User: The target is an FAD-binding FR-type domain-containing protein from Agrococcus, and the binder is a nanobody.

Target: MAGPERVAAVAPRFIELEVLDNQQVSPHIRRVTLGGDEVSAMTPQGFDQWFRFFMRREGQEALRVPKSPSTWFPQYLAMREQHRPWIRNYTVRDFRLDAGELDIDIVCHEDPGPGAAWAMAAERGERAVLLDEGLLYNDDGLEGEILMVGDESVLPAVAGVCGSLEDDARGTVVLEIGHRDDIQEFRRPAGVDIRWVERGSLREGQAALEELRGMRMPEEFGYAYAAGEQQLATGARRHLVRDRGIDKRRITFTGYWKLGKAYVS

Starting design: QVQLVESGGGLVQPGGSLRLSCAASGFSFRSYWMTWVRQAPGKGPEWIAVILPDGSTERTDSTKGRFTISRDNAKNTLYLQMTSLKPEDTALYYCAKPEDEIQLELYRGPGTQVTVSS

The predicted pose of the binder on its target:
């Protein structure tokens, strides 16, 4: 299933970081500020720039990472369990290159997974490693309005995209949230509308999908980006292709996480 | 539709050898790295070895060099040669390929049982 091409990271390598600050910015979102001498090796690309984030498991003496950035995942699988780090994907929330600082937002719910647990416990000086993965967002060559659909895990990507779009860009963002107190303000083009949709008692992703299914499509559709929980991302893409007749080559879709999946890595 | 079908397992005495096969279809086999994983009863999955498209390999130290992964791209088949088998090697062995590297997901076959017992 062919969608738009990813945008490659610029000279990706393992970048060593340390926690500089850890702030609860809203009831269920922590913002971790990372820094260190190697931050300048990462090239800011804006949009939904994301990376693999390697974290030490509790009890491990040191954080160890795979040997090669290009084949890291199979190498990670071959690591012995006692040396294997936690890995999560995170999106750049803010990148202050001149200060050597990088922010990530981590959604923290009750009964947290390893990434959220790490974020809740991490203090200044805690070590981490990232591997830049570039962008999934790519509307290059596509004219028309943008559409983004996601849940609160996609907030940093939406903020980054809105901050990177041209001032005259137009579009709609549908963002499902569990709690209105986690809504964020961020810079965006005047023509980009954000529809915050409360989850309420509905299943993860269902409120956003219902909003998407009921909305009027723009006259000049350009590009769609659907992300968040797996069924939200796949359901949004399925609706756009099957029910709205949108060319699948105009849609980037990706699951950031999957409801009900037992964690194995 | 992607399929991975393992074979070659069975009951074997300690010190014996087995060659496991994984027949692949529904995708461009030569383009993907592949892996063997085992899971003993009551334990989590243990990755045994990986093989890249170019034929290079990595393997877990826990098997102490007794297991060798290989591939035949012309036959769309992945292999695991096991030697000097021990009772602790008793497990369900399955092959896997990347499914969603963003979510760190693998597609895996149903597996073939290896039982090492006197």
């Amino acid at each position: 299933m062919a969608g738009p091409e990813r945008v490659a990271a610029v000279a990706p390598r393992f970048i060593e970081l340390e926690v500089l600050d850890n702030q609860q910015v809203s009831p269920h979102i922590r913002r971790v500020t990372l820094g260190g001498d190697e931050v300048s090796a990462m090239t800011p690309q804006g949009f939904d720039q994301w990376f693999r984030f390697f974290m030490r498991r509790e009890g491990q003496e040191a954080l160890r990472v795979p040997k090669s950035p290009s084949t890291w995942f199979p190498q990670y699988l071959a690591m012995r369990e006692q040396h294997r780090p936690w890995i999560r994907n995170y999106t750049v929330r803010d990148f202050r290159l001149d200060a050597g600082e990088l922010d990530i937002d981590i959604v923290c719910h009750e009964d947290p997974g390893p990434g959220a647990a790490w974020a809740m416990a991490a203090e200044r000086g805690e070590r981490a490693v990232l591997l830049d993965e570039g962008l999934l967002y790519n509307d290059d060559g596509l004219e028309g309005e943008i559409l983004m659909v996601g849940d609160e895990s996609v907030l940093p990507a939406v903020a980054g995209v809105c901050g990177s779009l041209e001032d005259d860009a137009r579009g709609t963002v549908v963002l499902e949230i569990g709690h209105r107190d986690d809504i964020q303000e961020f810079r965006r083009p005047a023509g980009v509308d954000i529809r915050w949709v409360e989850r309420g008692s509905l299943r993860e992703g269902q409120a956003a999908l219902e909003e998407l299914r009921g909305m009027r499509m723009p006259e000049e559709f350009g590009y769609a980006y659907a992300a968040g929980e797996q069924q939200l991302a796949t359901g949004a893409r399925r609706h756009l292709v099957r029910d709205r007749g949108i060319d699948k080559r105009r849609i980037t879709f990706t699951g950031y996480w999957k409801l009900g999946k037992a964690y194995v890595s | 539709q992607v399929q991975l079908v393992e074979s070659g397992g069975g009951l074997v005495q300690p010190g014996g050898s087995l060659r496991l096969s994984c027949a692949a279809s529904g995708f461009s086999f030569r383009s993907y790295w592949m892996t063997w994983v085992r899971q003993a009863p009551g334990k989590g999955p243990e990755w045994i070895a990986v093989i890249l498209p170019d034929g290079s390999t990595e393997r877990t130290d826990s098997t102490k060099g007794r297991f060798t992964i290989s591939r035949d791209n012309a036959k769309n088949t992945l292999y695991l040669q096991m030697t000097s088998l021990k009772p602790e090697d008793t497990a369900l062995y399955y092959c896997a390929k990347p499914e969603d590297e963003i979510q760190l997901e693998l597609y895996r076959g149903p597996g073939t049982q290896v039982t090492v017992s006197s």

How does the design sit?

Expert: Numbered sequentially along each chain, binder Trp33, Trp47, Val50 and Leu52 cover the target helix bearing Phe73, Pro74 and Leu77. The binder's CDR3 loop reaches from that helix across target strand residues Trp50, Arg52 and Asn89 to a loop holding Tyr256 and Lys261. All structures and outcomes here are computed rather than measured.

User: Hypothetically, would changing binder isoleucine 102 to glutamine make binding worse or better?

Expert: Far worse, by prediction. Ile102 rests against target Trp50 and Leu136 while its backbone hydrogen-bonds to Arg52 and Asn89. The variant cannot be placed reliably, perhaps because a polar amide suits that hydrophobic patch poorly.

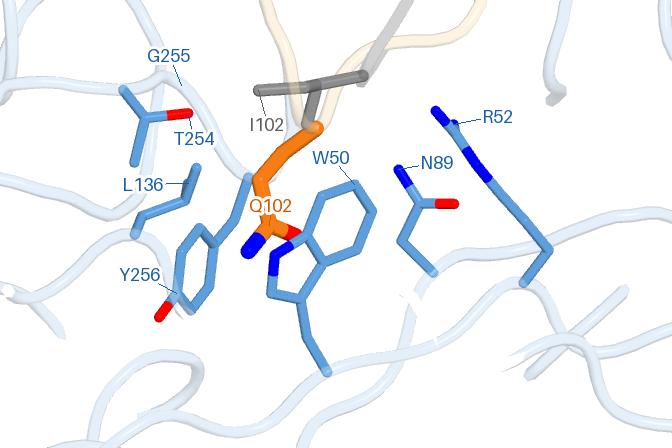
Isoleucine 102 to glutamine, with the old side chain gray, the new one orange and target residues, including Trp50 and Leu136, blue. Dashes in these pictures mark polar contacts in a single prediction; the description keeps to bonds found in a majority of the models.

User: Is tryptophan 33 to leucine bad news for predicted binding?

Expert: Yes, predicted binding suffers. In CDR1, Trp33 spans target Phe73, Pro74 and Leu77, whereas leucine reaches only Phe73. The broad ring seems to provide coverage that a smaller hydrophobic side chain cannot.

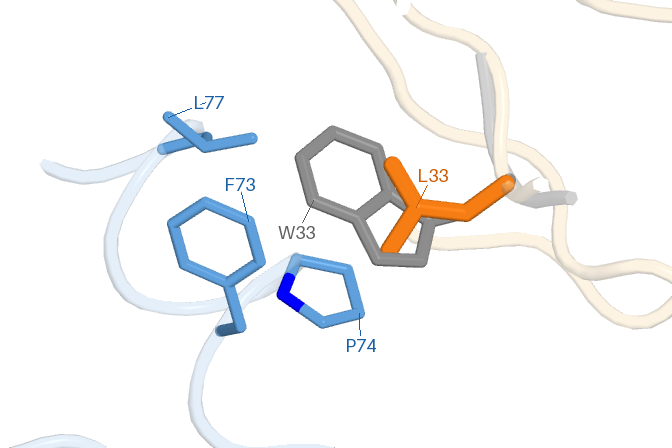
Tryptophan 33 to leucine, beside target Phe73, Pro74 and Leu77.

User: Does combining leucine 52 to phenylalanine, glutamine 103 to tyrosine and leucine 104 to tryptophan sacrifice modelled strength?

Expert: Yes, modelled strength falls. In the parent sequence, Leu52 meets target Thr71 and Pro74, Gln103 meets target Gly255 and Tyr256, and Leu104 meets target Trp72, Phe73 and Ile87. The variant has no dependable pose. Larger rings may crowd the interface, but no single replacement can be blamed.

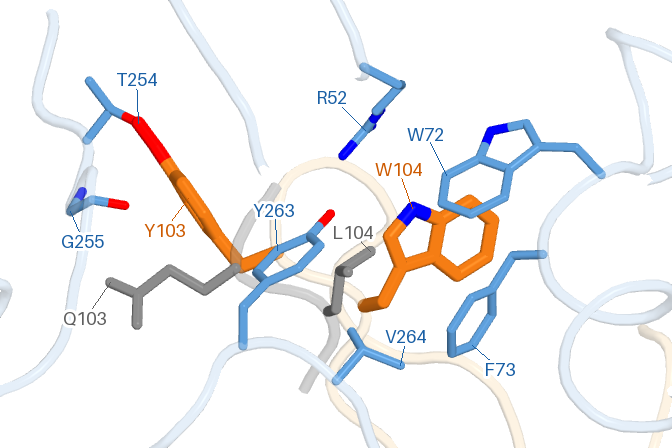
Glutamine 103 to tyrosine and leucine 104 to tryptophan, with target Trp72, Phe73 and Gly255.

User: Would glutamate 58 to glutamine make the binder worse or better?

Expert: Neither, as predicted binding is about the same. Glu58 in CDR2 only grazes target Lys67, Gln75 and Ala78. Glutamine settles against Gln75, but removing the charge apparently gains little, and the parent sequence stays.

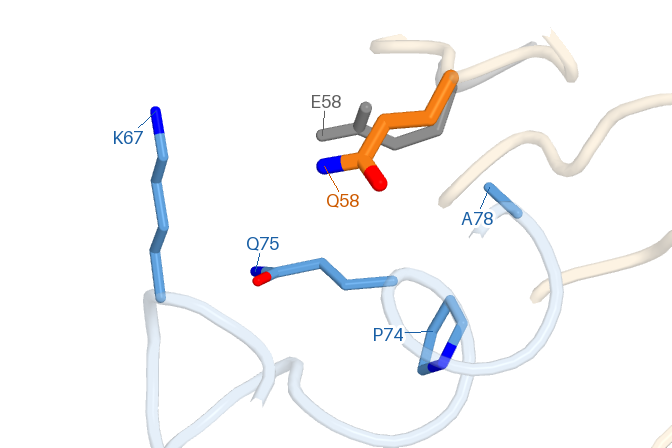
Glutamate 58 to glutamine, near target Lys67, Gln75 and Ala78.

User: Is glutamate 58 to lysine, with leucine 104 to histidine and glutamate 105 to isoleucine, bad news?

Expert: Yes, computed binding suffers badly, and no convincing arrangement emerges. The trial puts a more polar ring where Leu104 meets target Trp72 and Phe73, and removes the acid that pairs with target Lys261. Either could matter, as could binder Lys58.

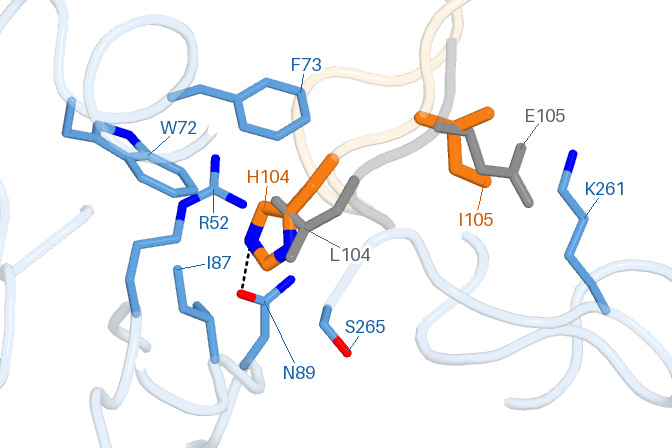
Leucine 104 to histidine and glutamate 105 to isoleucine, with target Trp72, Phe73 and Lys261.

User: Does isoleucine 102 to glutamate sacrifice predicted strength?

Expert: Yes, predicted strength drops sharply, and the binder's placement becomes uncertain. Although target Arg52 is nearby, a carboxylate against target Trp50 and Leu136 probably pays heavily for shedding its water.

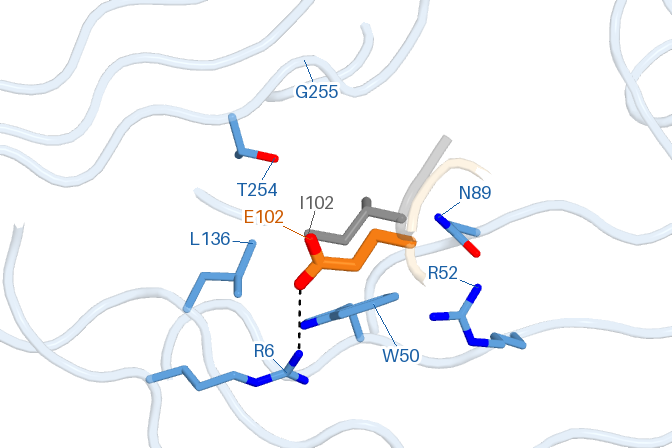
Isoleucine 102 to glutamate, among target Trp50, Arg52 and Leu136.

User: Would isoleucine 102 to leucine, leucine 104 to phenylalanine and glutamate 105 to isoleucine together be worse or better?

Expert: Worse, in the prediction. Phe104 keeps leucine's partners and adds target Arg52, Arg88 and Asn89. However, Leu102 loses target Leu136, and Ile105 gives up the salt bridge to target Lys261. Those losses may outweigh the extra packing, though the effects are not separated.

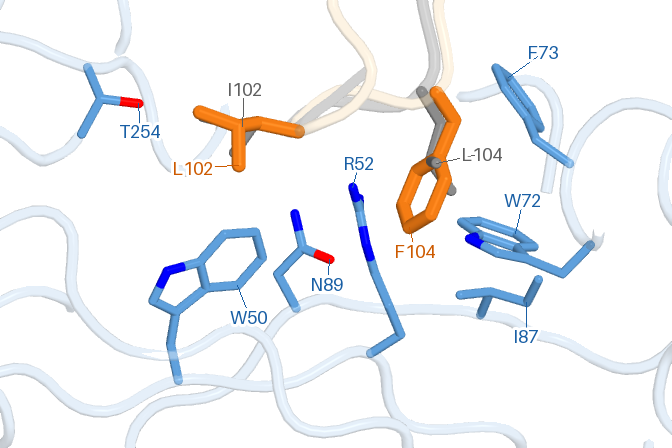
Leucine 104 to phenylalanine and isoleucine 102 to leucine, with target Trp50, Trp72 and Phe73.

User: Frankly, is glutamine 103 to valine bad news?

Expert: No, the predicted news is neutral. Gln103 hydrogen-bonds to the backbone of target Gly255. Valine loses that bond but keeps target Tyr256 and gains Tyr263, plausibly an even trade. The replacement is not kept.

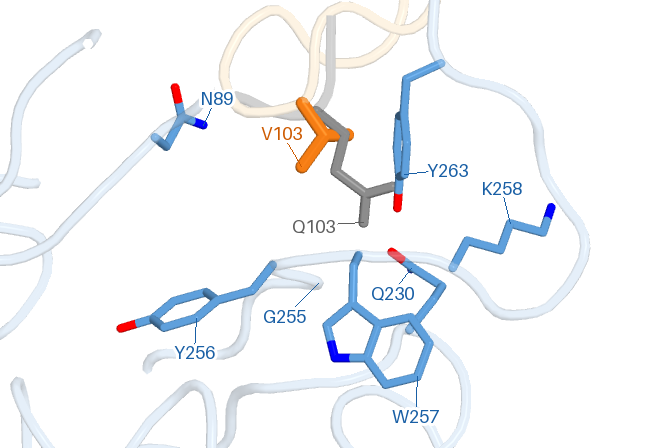
Glutamine 103 to valine, near target Gly255, Tyr256 and Tyr263.

User: Does valine 50 to aspartate, with glutamine 103 to valine and leucine 104 to tyrosine, sacrifice computed strength?

Expert: Yes, computed strength falls steeply, leaving no trustworthy pose. Val103 is tolerated alone, so suspicion falls on the others. Asp50 puts charge where valine touches target Pro74, and Tyr104 brings bulk and a hydroxyl to a hydrophobic site.

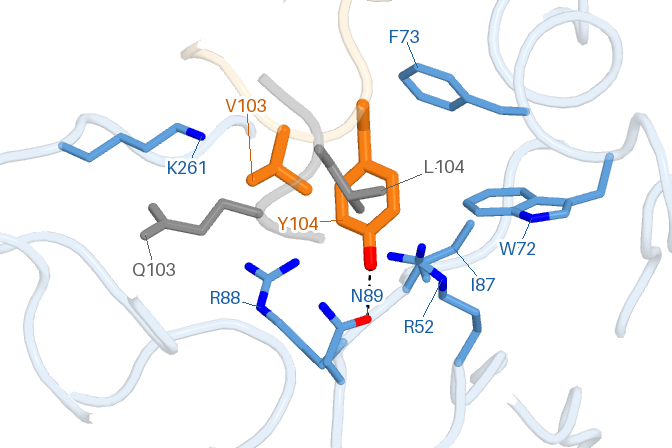
Leucine 104 to tyrosine and glutamine 103 to valine, with target Trp72, Phe73 and Ile87.

User: Hypothetically, would leucine 104 to aspartate alone be worse or better?

Expert: Far worse for modelled binding, with no reliable placement. Leu104 nestles against target Trp72, Phe73 and Ile87, and a short, charged side chain is probably a poor partner for those nonpolar surfaces.

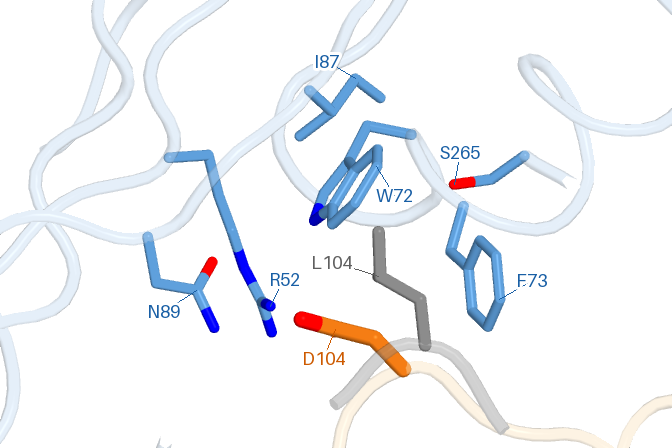
Leucine 104 to aspartate, laid onto the earlier design's pose beside target Trp72, Phe73 and Ile87.

User: Is glutamate 58 to phenylalanine bad news?

Expert: No, good news: predicted binding rises. Where glutamate hardly reaches the target helix, phenylalanine lies against its Pro74 and Gln75, although binder Leu106 loses target Phe73. Since glutamine makes little difference here, the ring's packing probably matters more than removing the charge. This becomes the parent sequence.

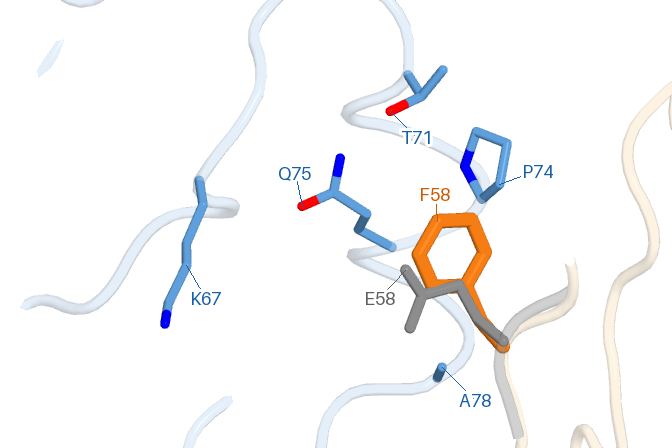
Glutamate 58 to phenylalanine, beside target Pro74 and Gln75.

User: Does isoleucine 102 to arginine sacrifice expected strength?

Expert: Yes, expected strength falls greatly. Arginine keeps isoleucine's contacts and adds a hydrogen bond to target Tyr256, but the binder shifts. Its Trp33 loses target Leu77, its Leu52 loses target Pro74, and its Gln103 loses the bond to target Gly255. Accommodating the long, charged side chain seems to disturb the wider interface.

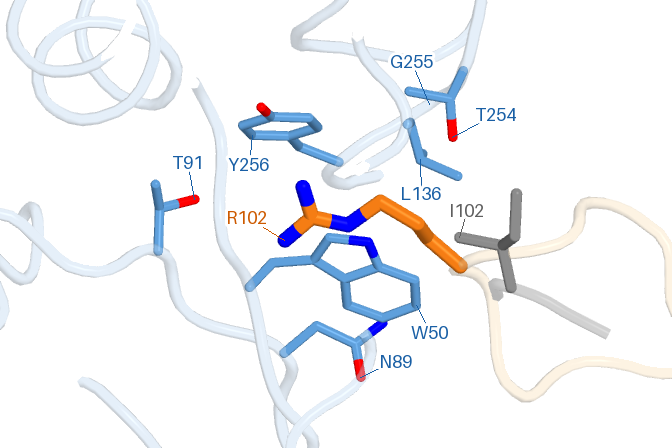
Isoleucine 102 to arginine, with target Trp50, Leu136 and Tyr256.

User: Would glutamine 103 to leucine make the binder worse or better?

Expert: Better, by prediction. Leucine gives up the hydrogen bond to target Gly255 but still touches Gly255 and Tyr256, adding Gln230 and Trp257. Nearby, binder Ile102 gains target Thr254 and loses its backbone bond to Arg52. Leucine's longer nonpolar reach may explain why it helps where valine does not. Leu103 joins the parent sequence.

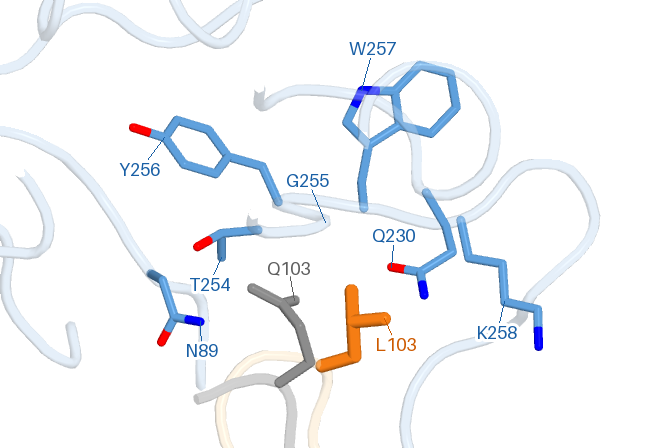
Glutamine 103 to leucine, among target Gln230, Tyr256 and Trp257.

User: Is glutamate 105 to arginine bad news?

Expert: Yes, modelled binding suffers. In this parent sequence, Glu105 forms salt bridges with target Lys258 and Lys261. Arginine removes them and sets a positive charge near Lys258, probably turning attraction into repulsion.

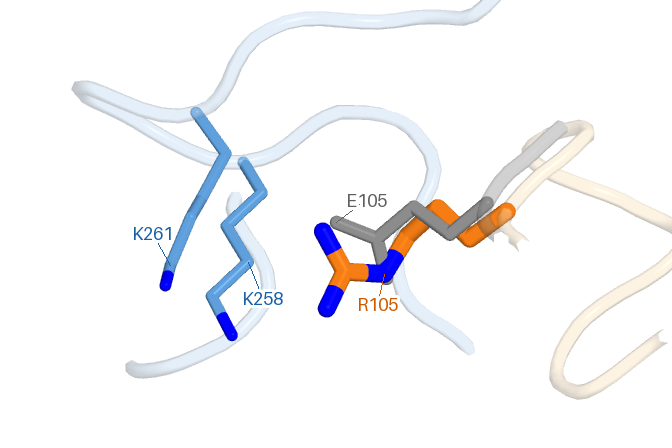
Glutamate 105 to arginine, near target Lys258 and Lys261.

User: Does combining serine 56 to threonine, aspartate 100 to asparagine and glutamate 101 to aspartate sacrifice predicted strength?

Expert: No, predicted strength improves. Asp101 keeps the backbone bond to target Arg52 and trades packing against Phe73 for salt bridges with Arg6 and Arg52, while some packing elsewhere is lost. Binder Thr56 and Asn100 make no lasting target contact, so the shorter acid is a plausible cause, though it is not tested alone. All three enter the parent sequence.

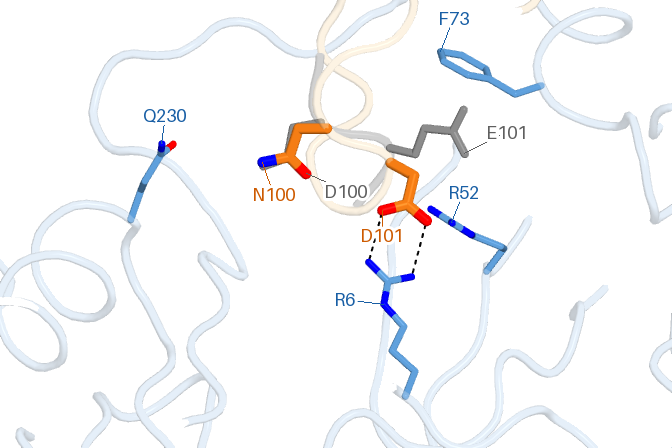
Glutamate 101 to aspartate and aspartate 100 to asparagine, with target Arg6, Arg52 and Gln230.

User: Would serine 28 to threonine, threonine 56 to serine and phenylalanine 58 to glutamate together be worse or better?

Expert: Far worse, as computed. Binder positions 28 and 56 have no consistent target contact before or after, while Glu58 merely brushes the target helix where the ring covers Pro74 and Gln75. That fits the earlier gain from Phe58 alone, although the other replacements may contribute.

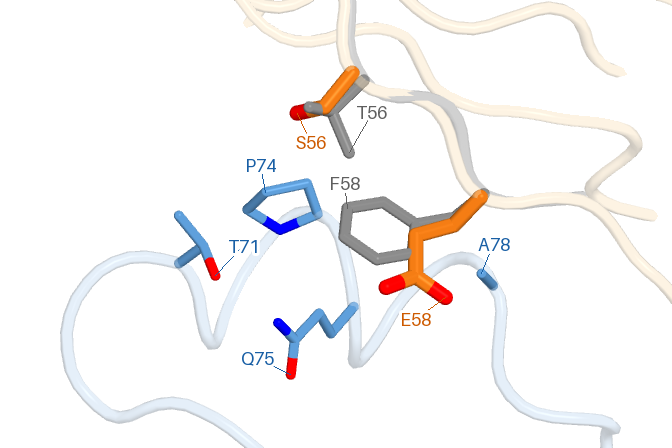
Phenylalanine 58 to glutamate and threonine 56 to serine, with target Pro74, Gln75 and Ala78.

User: Is leucine 52 to phenylalanine, with arginine 59 to glycine and isoleucine 102 to valine, bad news?

Expert: Yes, predicted binding suffers greatly. Phe52 keeps target Thr71 and Pro74, Val102 keeps target Trp50 while exchanging Thr254 for Leu136, and Gly59 loses a faint touch on target Ala78. Binder Phe58 also trades target Pro74 for Thr71. Glycine might loosen CDR2, but these contacts do not explain so large a drop.

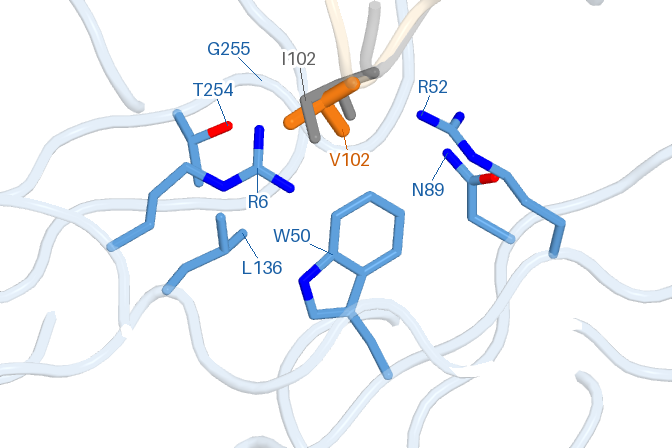
Isoleucine 102 to valine, with target Trp50, Leu136 and Thr254.

User: Which design ranks highest overall?

Expert: The parent sequence carrying Thr56, Phe58, Asn100, Asp101 and Leu103, which has a confidently modelled interface and is predicted to bind far better than the start.

Its sequence: QVQLVESGGGLVQPGGSLRLSCAASGFSFRSYWMTWVRQAPGKGPEWIAVILPDGTTFRTDSTKGRFTISRDNAKNTLYLQMTSLKPEDTALYYCAKPENDILLELYRGPGTQVTVSS

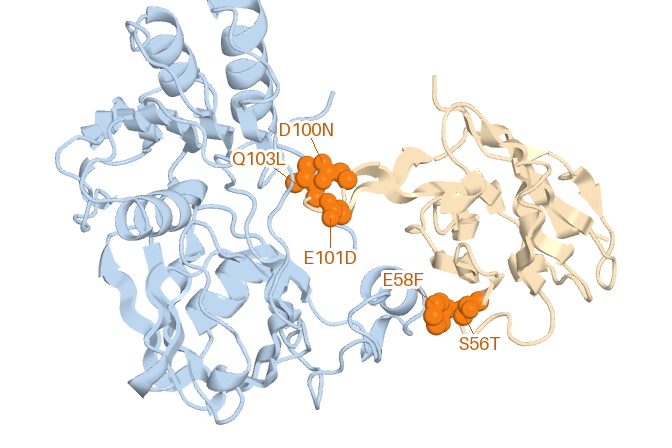
The whole final complex, with the target pale blue, the binder pale orange and side chains that differ from the start as orange spheres.

User: What does this target want from a binder?

Expert: Along the target helix, the predictions favor broad nonpolar coverage, with aromatic rings at binder positions 33 and 58 alongside Trp47, Val50 and Leu52. In CDR3, they favor a hydrophobic run: Ile102 against target Trp50, Leu103 against target Trp257, and Leu104 against target Trp72 and Phe73. Acids flank that run, with Asp101 facing target Arg6 and Arg52, and Glu105 facing target Lys258 and Lys261.

The predictions argue against polar or charged side chains at binder position 102, an acid at 104, a positive charge at 105, and shrinking Trp33. Rings at 52 or 104 also warrant caution, though they appear only in combined trials. Extra contacts at one position are not enough if the surrounding packing and charge pairs are lost.